The target is the ribonuclease VapC from Candidatus Amesbacteria, possibly a single domain of the full protein. Its binding site is a patch of helices and loops that mixes hydrophobic and polar side chains, and the binder is an antibody Fv.

Target sequence: MIILDTSAVVDLAGNKPWAIKAVANQSFFVSVVTLAEVHIGTKLSKNKTEKVALLLEKLFENKLAEVLNIDAKIAYRFATLQSELLNKGLPLAPLDGFIAATALEYKAALVTSDSDFKRVKQLKLITP

Starting antibody: VH: EVQLVQSGAEVKKPGASVKVSCKASGYSIELYGLYWVRQAPGQGLEWIGEIQLIFDYINFNEKFKSRATLTVDTSTSTAYLELSSLRSEDTAVYYCARTGPQFYWGQGTLVTVSS VL: DIQMTQSPSSLSASVGDRVTITCKASQNIYELLAWFQQKPGKAPKGLIRSASVLLSGVPSRFSGSGSGTDFTLTISSLQPEDFATYYCQQHAGEEYTFGQGTKVEIK

Here is the predicted structure of the unmutated complex.
């Protein structure tokens, strides 16, 4: 099971080979956080995010991608994760923390180009 | 129901070209990646390359890059592998396969290269 | 480029046996690995994607595990229809290389 964060979905929509390879032979998931971030960009009329939103819509319609919601289990996991990172002075941005917590809860690999996720040692990562 | 139906067996001389077709039905050929794989007699599987129209992406095994061409005719939902400058070691069964959350394979096309 | 080494290259087993096939990558491929089964004269069939995700219609006696460089396909109790050749394939590198195959034969 793989989850693409916002950076990976942006690179996929930009036809970056590393992201294409990560989704080859499979479908993928995105958190509702990534969905929100993409649509914030479209509301602000950013051309890059319009392309991403159109790609995701097409993939959702064809069951090649699916959205994962945040529930109480993910909220508790985020609280544990982020409190540990805060004690080390290395917190994730809160939205990234929810993406990481989602990946941990589903025992999924996180596909990302953001090196900040390396702070989460239990998290399986797929990077460029 | 997803189906991949390949063209029939071919016999070629060294130095010729072959064009193997793979007709897709039951899905949109634009949305899924398509692999080409071959298997020489008594040998393992060898990945030739892939085409993914949705990402404008074509990727090759370096061994074949100078001799292989992958195309898709979306109007007929048919993918093609063209392999040029054939040699006797190109004798193999050639398969197309759709990738994604499930794999679907064509029945294979035997290409025999002999003098 | 990424080399995939399967072990063993062949094995003999009886119906009901537990069979383990391994695949080792020359570098990190994350979970970007699939397993295929092929019977003589037939096209390959997908078994597992993403190292451990069982494909639709594949019996639950098949399982996959691993990440990084070391991967395992397990058949918990061999059935007569499981005597075949098994291949791993990675899709992390520039080329999507197969392992050399593991032939599972009747003992």
């Amino acid at each position: 099971m793989i989850i693409l964060d916002t950076s990976a979905v942006v690179d996929l929509a930009g036809n970056k080979p590393w992201a294409i390879k990560a989704v080859a032979n499979q479908s993928f998931f995105v958190s509702v956080v990534t969905l929100a971030e993409v649509h914030i960009g479209t509301k602000l009329s950013k051309n890059k995010t319009e392309k991403v939103a159109l790609l995701l819509e097409k993939l959702f319609e064809n069951k090649l991608a699916e959205v994962l919601n945040i529930d109480a289990k993910i909220a508790y996991r985020f609280a544990t994760l982020q409190s540990e990172l805060l004690n080390k002075g290395l917190p994730l941005a809160p939205l990234d923390g929810f993406i990481a917590a989602t990946a941990l809860e589903y025992k999924a690999a996180l596909v990302t180009s953001d090196s900040d996720f390396k702070r989460v040692k239990q998290l399986k990562l797929i990077t460029p | 129901e997803v189906q991949l139906v390949q063209s029939g067996a071919e016999v070629k001389k060294p130095g010729a070209s072959v064009k193997v077709s793979c007709k897709a039905s039951g899905y949109s050929i634009e949305l899924y990646g398509l692999y080409w794989v071959r298997q020489a007699p008594g040998q393992g599987l060898e990945w030739i390359g892939e085409i993914q129209l949705i990402f404008d992406y074509i990727n090759f095994n370096e061994k074949f890059k100078s001799r292989a061409t992958l195309t898709v005719d979306t109007s007929t939902s048919t993918a093609y592998l063209e392999l040029s400058s054939l040699r006797s070691e190109d004798t193999a069964v050639y398969y197309c396969a759709r990738t994604g959350p499930q794999f679907y394979w064509g029945q294979g096309t035997l290409v025999t290269v002999s003098s | 480029d990424i080399q995939m080494t399967q072990s063993p290259s062949s094995l003999s087993a009886s119906v009901g046996d537990r069979v383990t096939i391994t695949c080792k990558a020359s570098q990190n491929i994350y979970e970007l690995l699939a397993w295929f089964q092929q019977k003589p004269g037939k096209a390959p069939k997908g078994l597992i994607r993403s190292a451990s995700v069982l494909l639709s219609g594949v019996p639950s006696r098949f399982s996959g595990s691993g990440s990084g460089t070391d991967f395992t396909l397990t058949i918990s109790s061999l059935q007569p229809e499981d005597f075949a050749t098994y291949y791993c394939q990675q899709h992390a590198g520039e080329e999507y290389t197969f392992g050399q195959g593991t032939k599972v034969e009747i003992k």

Residues are numbered sequentially along each chain, with no antibody numbering scheme. All structures and outcomes here come from computed models of the interface, and none is measured.

## Design 1: heavy Y32Q

Heavy Y32, in CDR-H1, rests against the target's L64. What happens when glutamine replaces the ring?

Prediction: No real change, so the starting design stays. Glutamine still reaches L64, suggesting that this contact does not need a ring, although heavy Y35 and G100 lose their hydrogen bonds to the target.

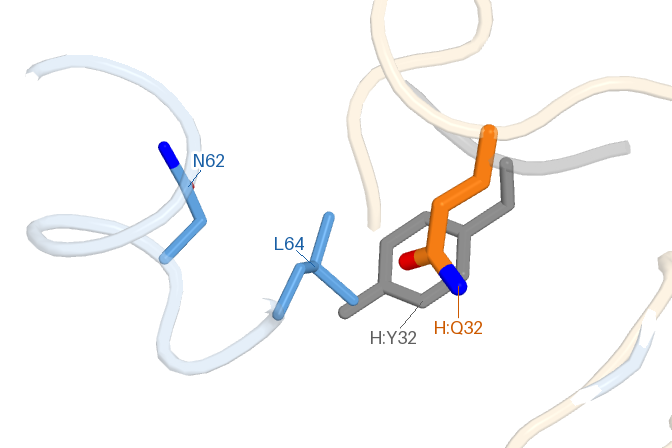
Heavy Y32Q beside target N62 and L64, with the old side chain gray, the new one orange and target residues blue. Here and below, any dashes link polar atoms that lie close in one sampled model; some don't hold up in repeat predictions, and the text doesn't count them.

## Design 2: light Y30K/R49F

Light Y30, in CDR-L1, lies against target L125 and I126 and hydrogen-bonds to T127, while framework R49 touches target Q26. How do lysine and phenylalanine fare in their places?

Prediction: A large loss, with no reliable binding pose. Lysine lacks the ring's flat surface and phenylalanine offers Q26 nothing polar, so either could be responsible.

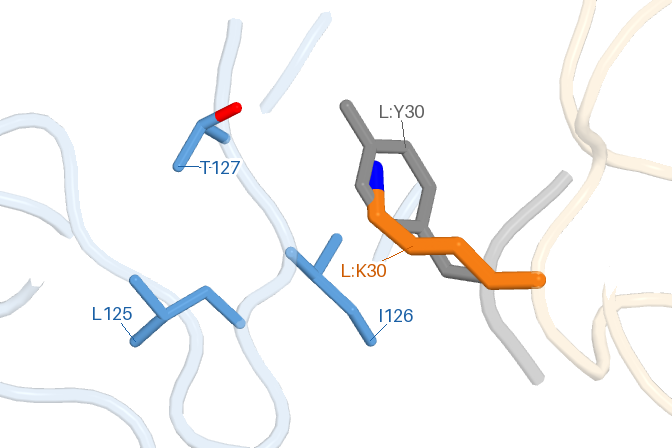
Light Y30K with target L125, I126 and T127.

## Design 3: heavy I54F

Heavy I54, in CDR-H2, meets the target's helical L55. What does a larger hydrophobic side chain do here?

Prediction: The design ranks far lower, and the antibody cannot be placed with confidence. A rigid ring may be too bulky against this helix.

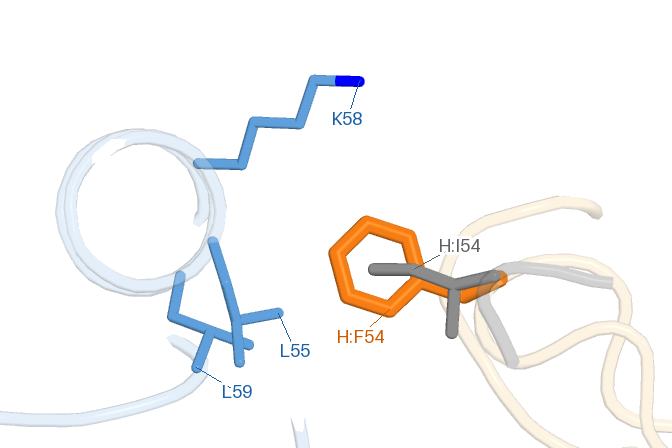
Heavy I54F with target L55, K58 and L59.

## Design 4: heavy P101H

Heavy P101, in CDR-H3, nestles against target Q26, S27 and L64. How does histidine compare?

Prediction: It ranks lower. Histidine only grazes those residues and target K63. Proline's compact ring probably fits better, and it may also hold the loop in shape.

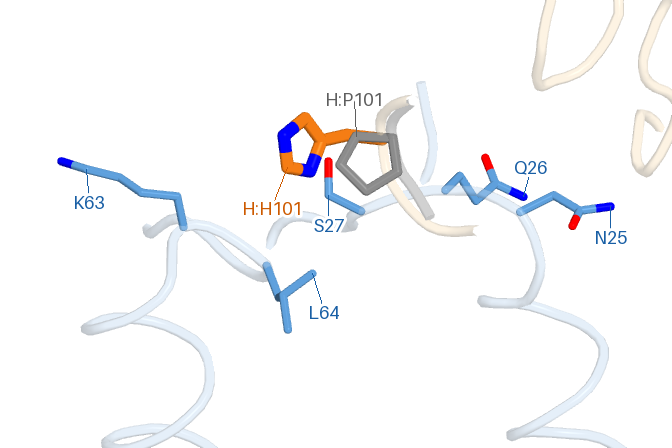
Heavy P101H with target Q26, S27, K63 and L64.

## Design 5: heavy F55I / light G93P

Heavy F55, in CDR-H2, sits among target L12, I20 and L55, and its backbone hydrogen-bonds to N15. Light G93, in CDR-L3, makes a backbone hydrogen bond to target K21. What follows from changing both?

Prediction: A large loss, and the pose becomes uncertain. Proline restricts the backbone and isoleucine branches close to it, so either might distort a loop.

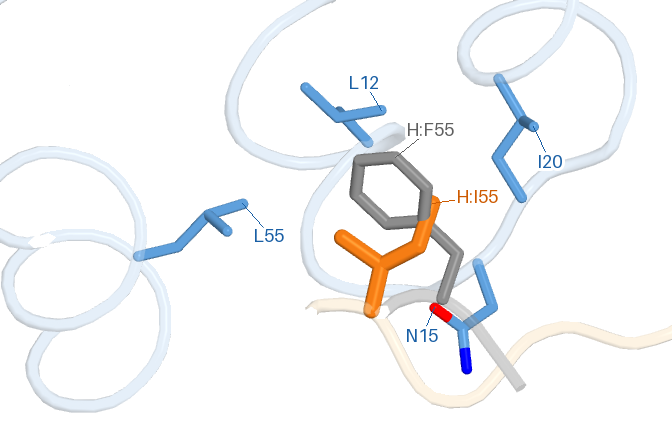
Heavy F55I with target L12, N15, I20 and L55.

## Design 6: heavy T99I

Heavy T99, in CDR-H3, touches target N25. Does swapping its hydroxyl for hydrocarbon matter?

Prediction: The ranking holds about steady, and the mutation is not kept. Isoleucine only brushes N25, whose polar amide probably has little use for it.

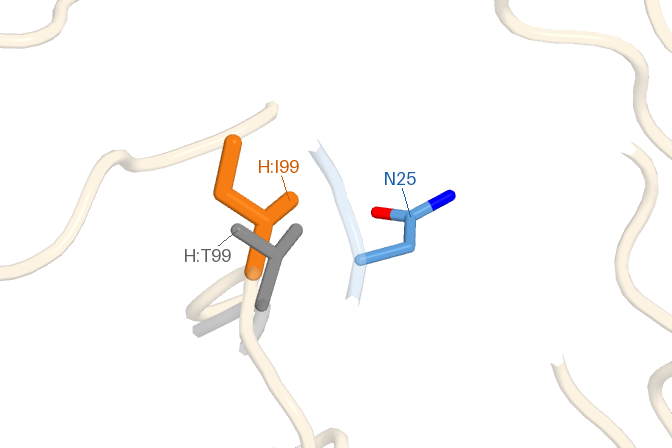
Heavy T99I beside target N25.

## Design 7: heavy Y35D / light E94L

Heavy Y35, in CDR-H1, contacts and hydrogen-bonds to target N25, while light E94, in CDR-L3, forms a salt bridge with target K21. What do aspartate and leucine do there?

Prediction: A loss. Aspartate makes no lasting target contact, and leucine holds K21 only through its backbone. A new hydrogen bond from heavy Y57 to K21 apparently cannot compensate, though the two mutations' costs cannot be separated.

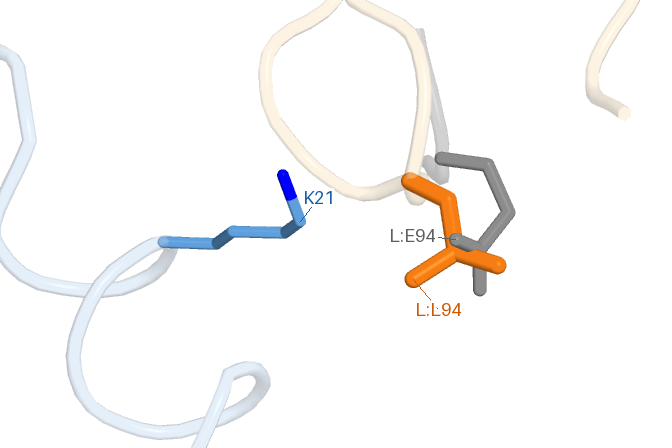
Light E94L beside target K21.

## Design 8: heavy F55Y

Heavy F55 occupies the hydrophobic patch of target L12, I20 and L55. What does adding a hydroxyl change?

Prediction: Little, and phenylalanine stays. Tyrosine keeps the same packing and the backbone bond to target N15, so the hydroxyl seems to be tolerated without contributing.

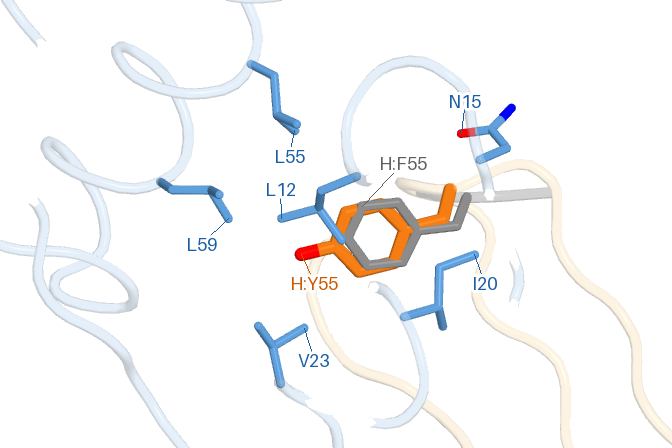
Heavy F55Y with target L12, N15, I20 and L55.

## Design 9: heavy F55L / light Y30F

This design removes the ring that heavy F55 lays on that patch, along with the hydroxyl of light Y30, which hydrogen-bonds to target T127. How does the pair rank?

Prediction: About level with the starting design, which remains the best design so far. Leucine covers the same patch, and phenylalanine lies against target I126 and T127. Both positions lose their hydrogen bonds, which suggests that packing matters more there.

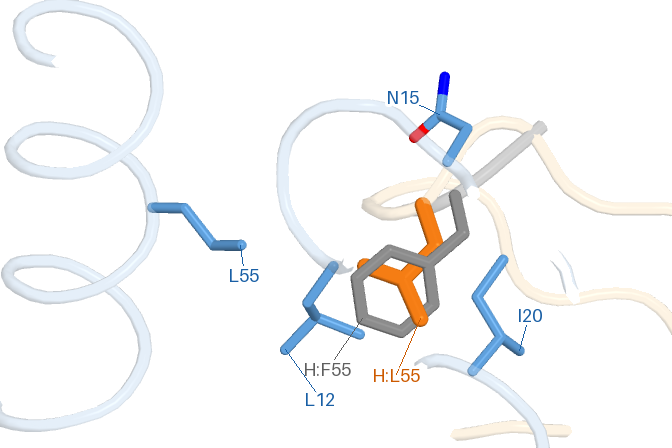
Heavy F55L with target L12, N15, I20 and L55.

## Design 10: heavy Q52W / light E95D

Heavy Q52, in CDR-H2, only skims target I20, and light E95, in CDR-L3, has no stable target contact. What comes of enlarging one and shortening the other?

Prediction: A gain, and both mutations carry forward. Tryptophan spreads over target I20 and A24, while aspartate stays out of contact. Covering that hydrophobic helix face is the likelier cause, though neither mutation is tested alone.

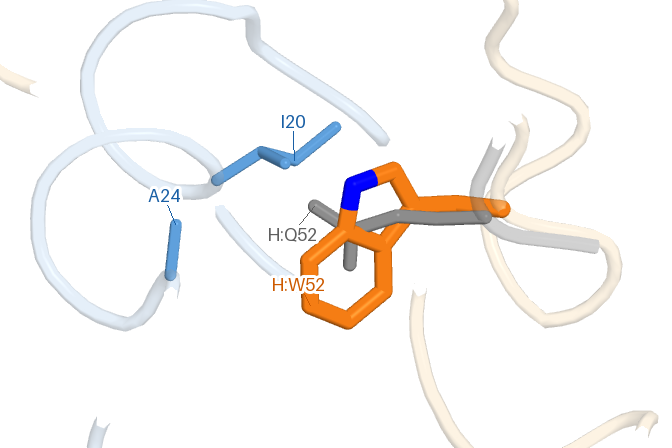
Heavy Q52W with target I20 and A24.

## Design 11: heavy G100P / light G93F

In the best design so far, heavy G100 in CDR-H3 lightly touches target N25 and Q26, and light G93 has only a faint contact with target K21. What if both glycines gain side chains?

Prediction: The design ranks much lower. Proline meets N25, phenylalanine's backbone bonds to K21, and heavy E50 gains a salt bridge to K21, while heavy P101 slips off Q26. These contacts do little to explain the drop. One or both loops may need glycine's flexibility.

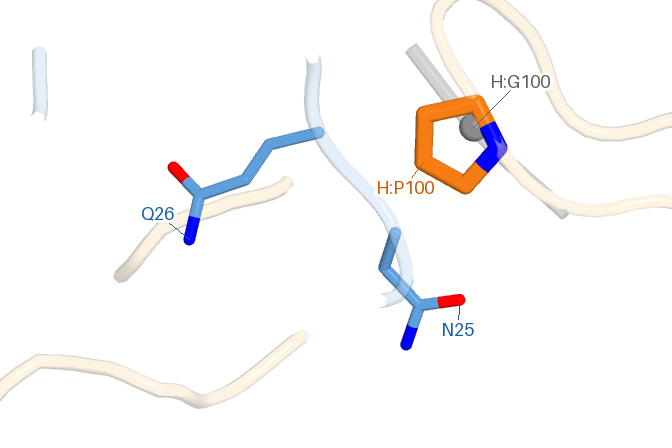
Heavy G100P with target N25 and Q26.

## Design 12: heavy P101F / light Y30N

Heavy P101 now rests on target Q26, while light Y30 covers target L125 and I126 and bonds to the T127 backbone. How do phenylalanine and asparagine compare?

Prediction: A large loss, with no dependable pose. Like histidine, phenylalanine may fit poorly in proline's place, and asparagine gives up the ring at light 30. Either or both could be to blame.

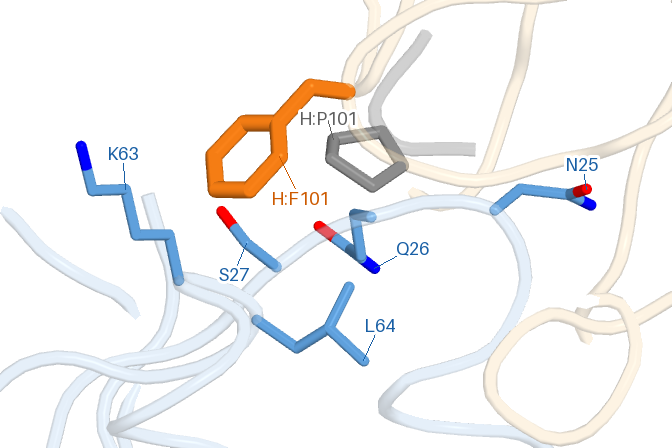
Heavy P101F with target N25, Q26, S27 and L64.

## Design 13: light H91N

Light H91, in CDR-L3, hydrogen-bonds to the backbone of target K21 and presses against A24 and N25. What does a smaller polar residue do?

Prediction: It ranks higher and joins the best design so far. Asparagine keeps the backbone bond but gives up the packing. The contacts alone do not explain the gain, although a smaller group may relieve crowding.

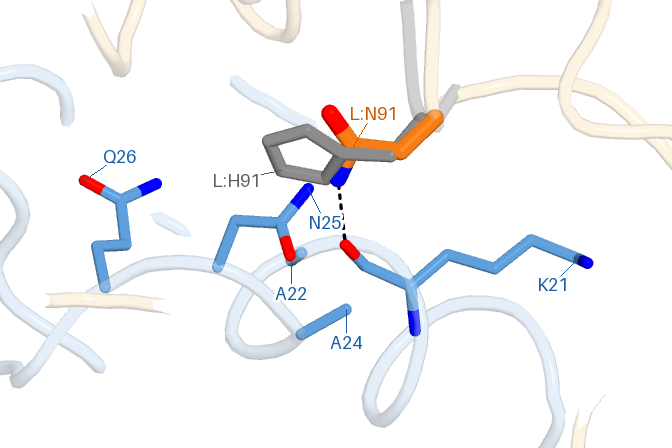
Light H91N with target K21, A24 and N25.

## Design 14: heavy Y57V / light L32A

Heavy Y57, in CDR-H2, covers target P17 and I20, and light L32, in CDR-L1, touches target A22. What happens when both shrink?

Prediction: A large loss, and no convincing pose emerges. Both mutations remove hydrophobic surface facing the same helix, probably leaving gaps, but their individual effects are unknown.

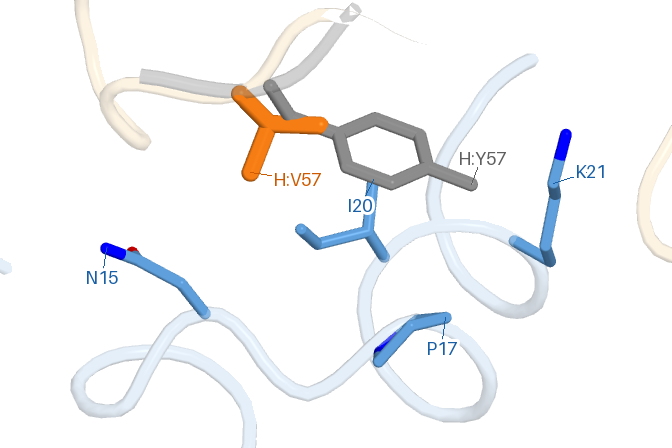
Heavy Y57V with target P17, I20 and K21.

## Design 15: heavy T99Q

In the best design so far, heavy T99 hydrogen-bonds to the backbone of target A24. How does a longer polar side chain fare?

Prediction: A gain, and the mutation is kept. Glutamine lies against A24 and hydrogen-bonds to target N25, while heavy Y35 and G100 lose their bonds to N25. G100 now pairs with the A24 backbone, and heavy P101 regains target S27 and L64. Glutamine probably supplies both reach and a polar tip, a combination that threonine and isoleucine lack.

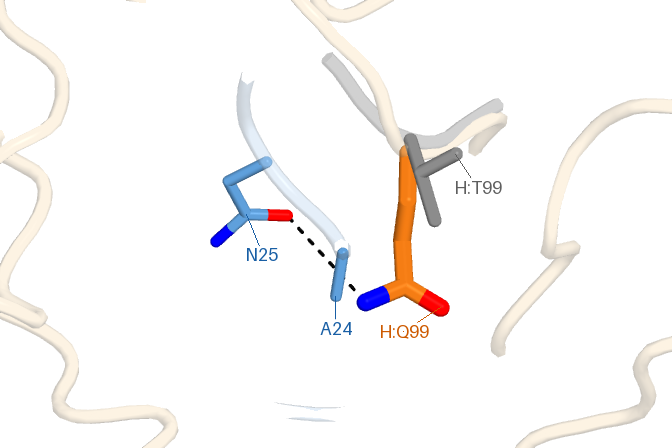
Heavy T99Q with target A24 and N25.

## What this target wants

The best design overall carries heavy Q52W/T99Q and light H91N/E95D. It ranks far higher than the start, with a confidently predicted interface.

Final antibody: VH: EVQLVQSGAEVKKPGASVKVSCKASGYSIELYGLYWVRQAPGQGLEWIGEIWLIFDYINFNEKFKSRATLTVDTSTSTAYLELSSLRSEDTAVYYCARQGPQFYWGQGTLVTVSS VL: DIQMTQSPSSLSASVGDRVTITCKASQNIYELLAWFQQKPGKAPKGLIRSASVLLSGVPSRFSGSGSGTDFTLTISSLQPEDFATYYCQQNAGEDYTFGQGTKVEIK

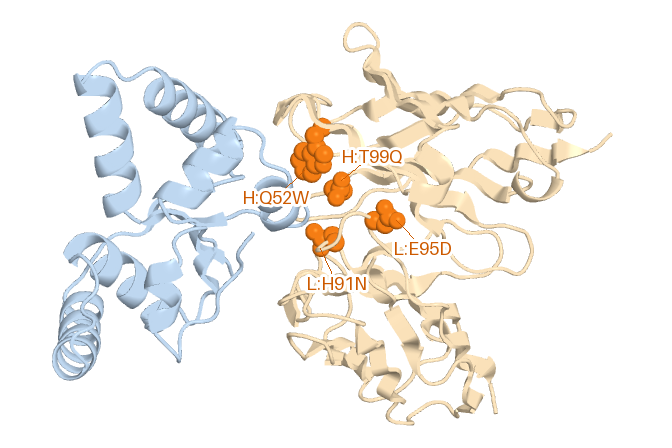
The final complex, with the target pale blue, the antibody pale orange and side chains that differ from the start as orange spheres.

The predictions favor broad hydrophobic cover from CDR-H2: tryptophan at heavy 52 over target I20 and A24, tyrosine at heavy 57 over P17 and I20, and isoleucine at heavy 54 against target L55. Heavy 55 accepts phenylalanine, tyrosine or, in the one pairing tried, leucine.

Around target N25, they favor amides. Heavy Q99 and light N91 both hydrogen-bond to it in the final model, and N91 also holds the backbone of target K21. Nearby, they support keeping proline at heavy 101 and an aromatic ring at light 30, against the target's C-terminal residues.

The clearest things to avoid are phenylalanine at heavy 54 and histidine at heavy 101. Replacing the glycines at heavy 100 and light 93, shrinking heavy Y57 and light L32, or changing heavy Y35 and light E94 also looks risky, although that evidence comes only from paired mutations.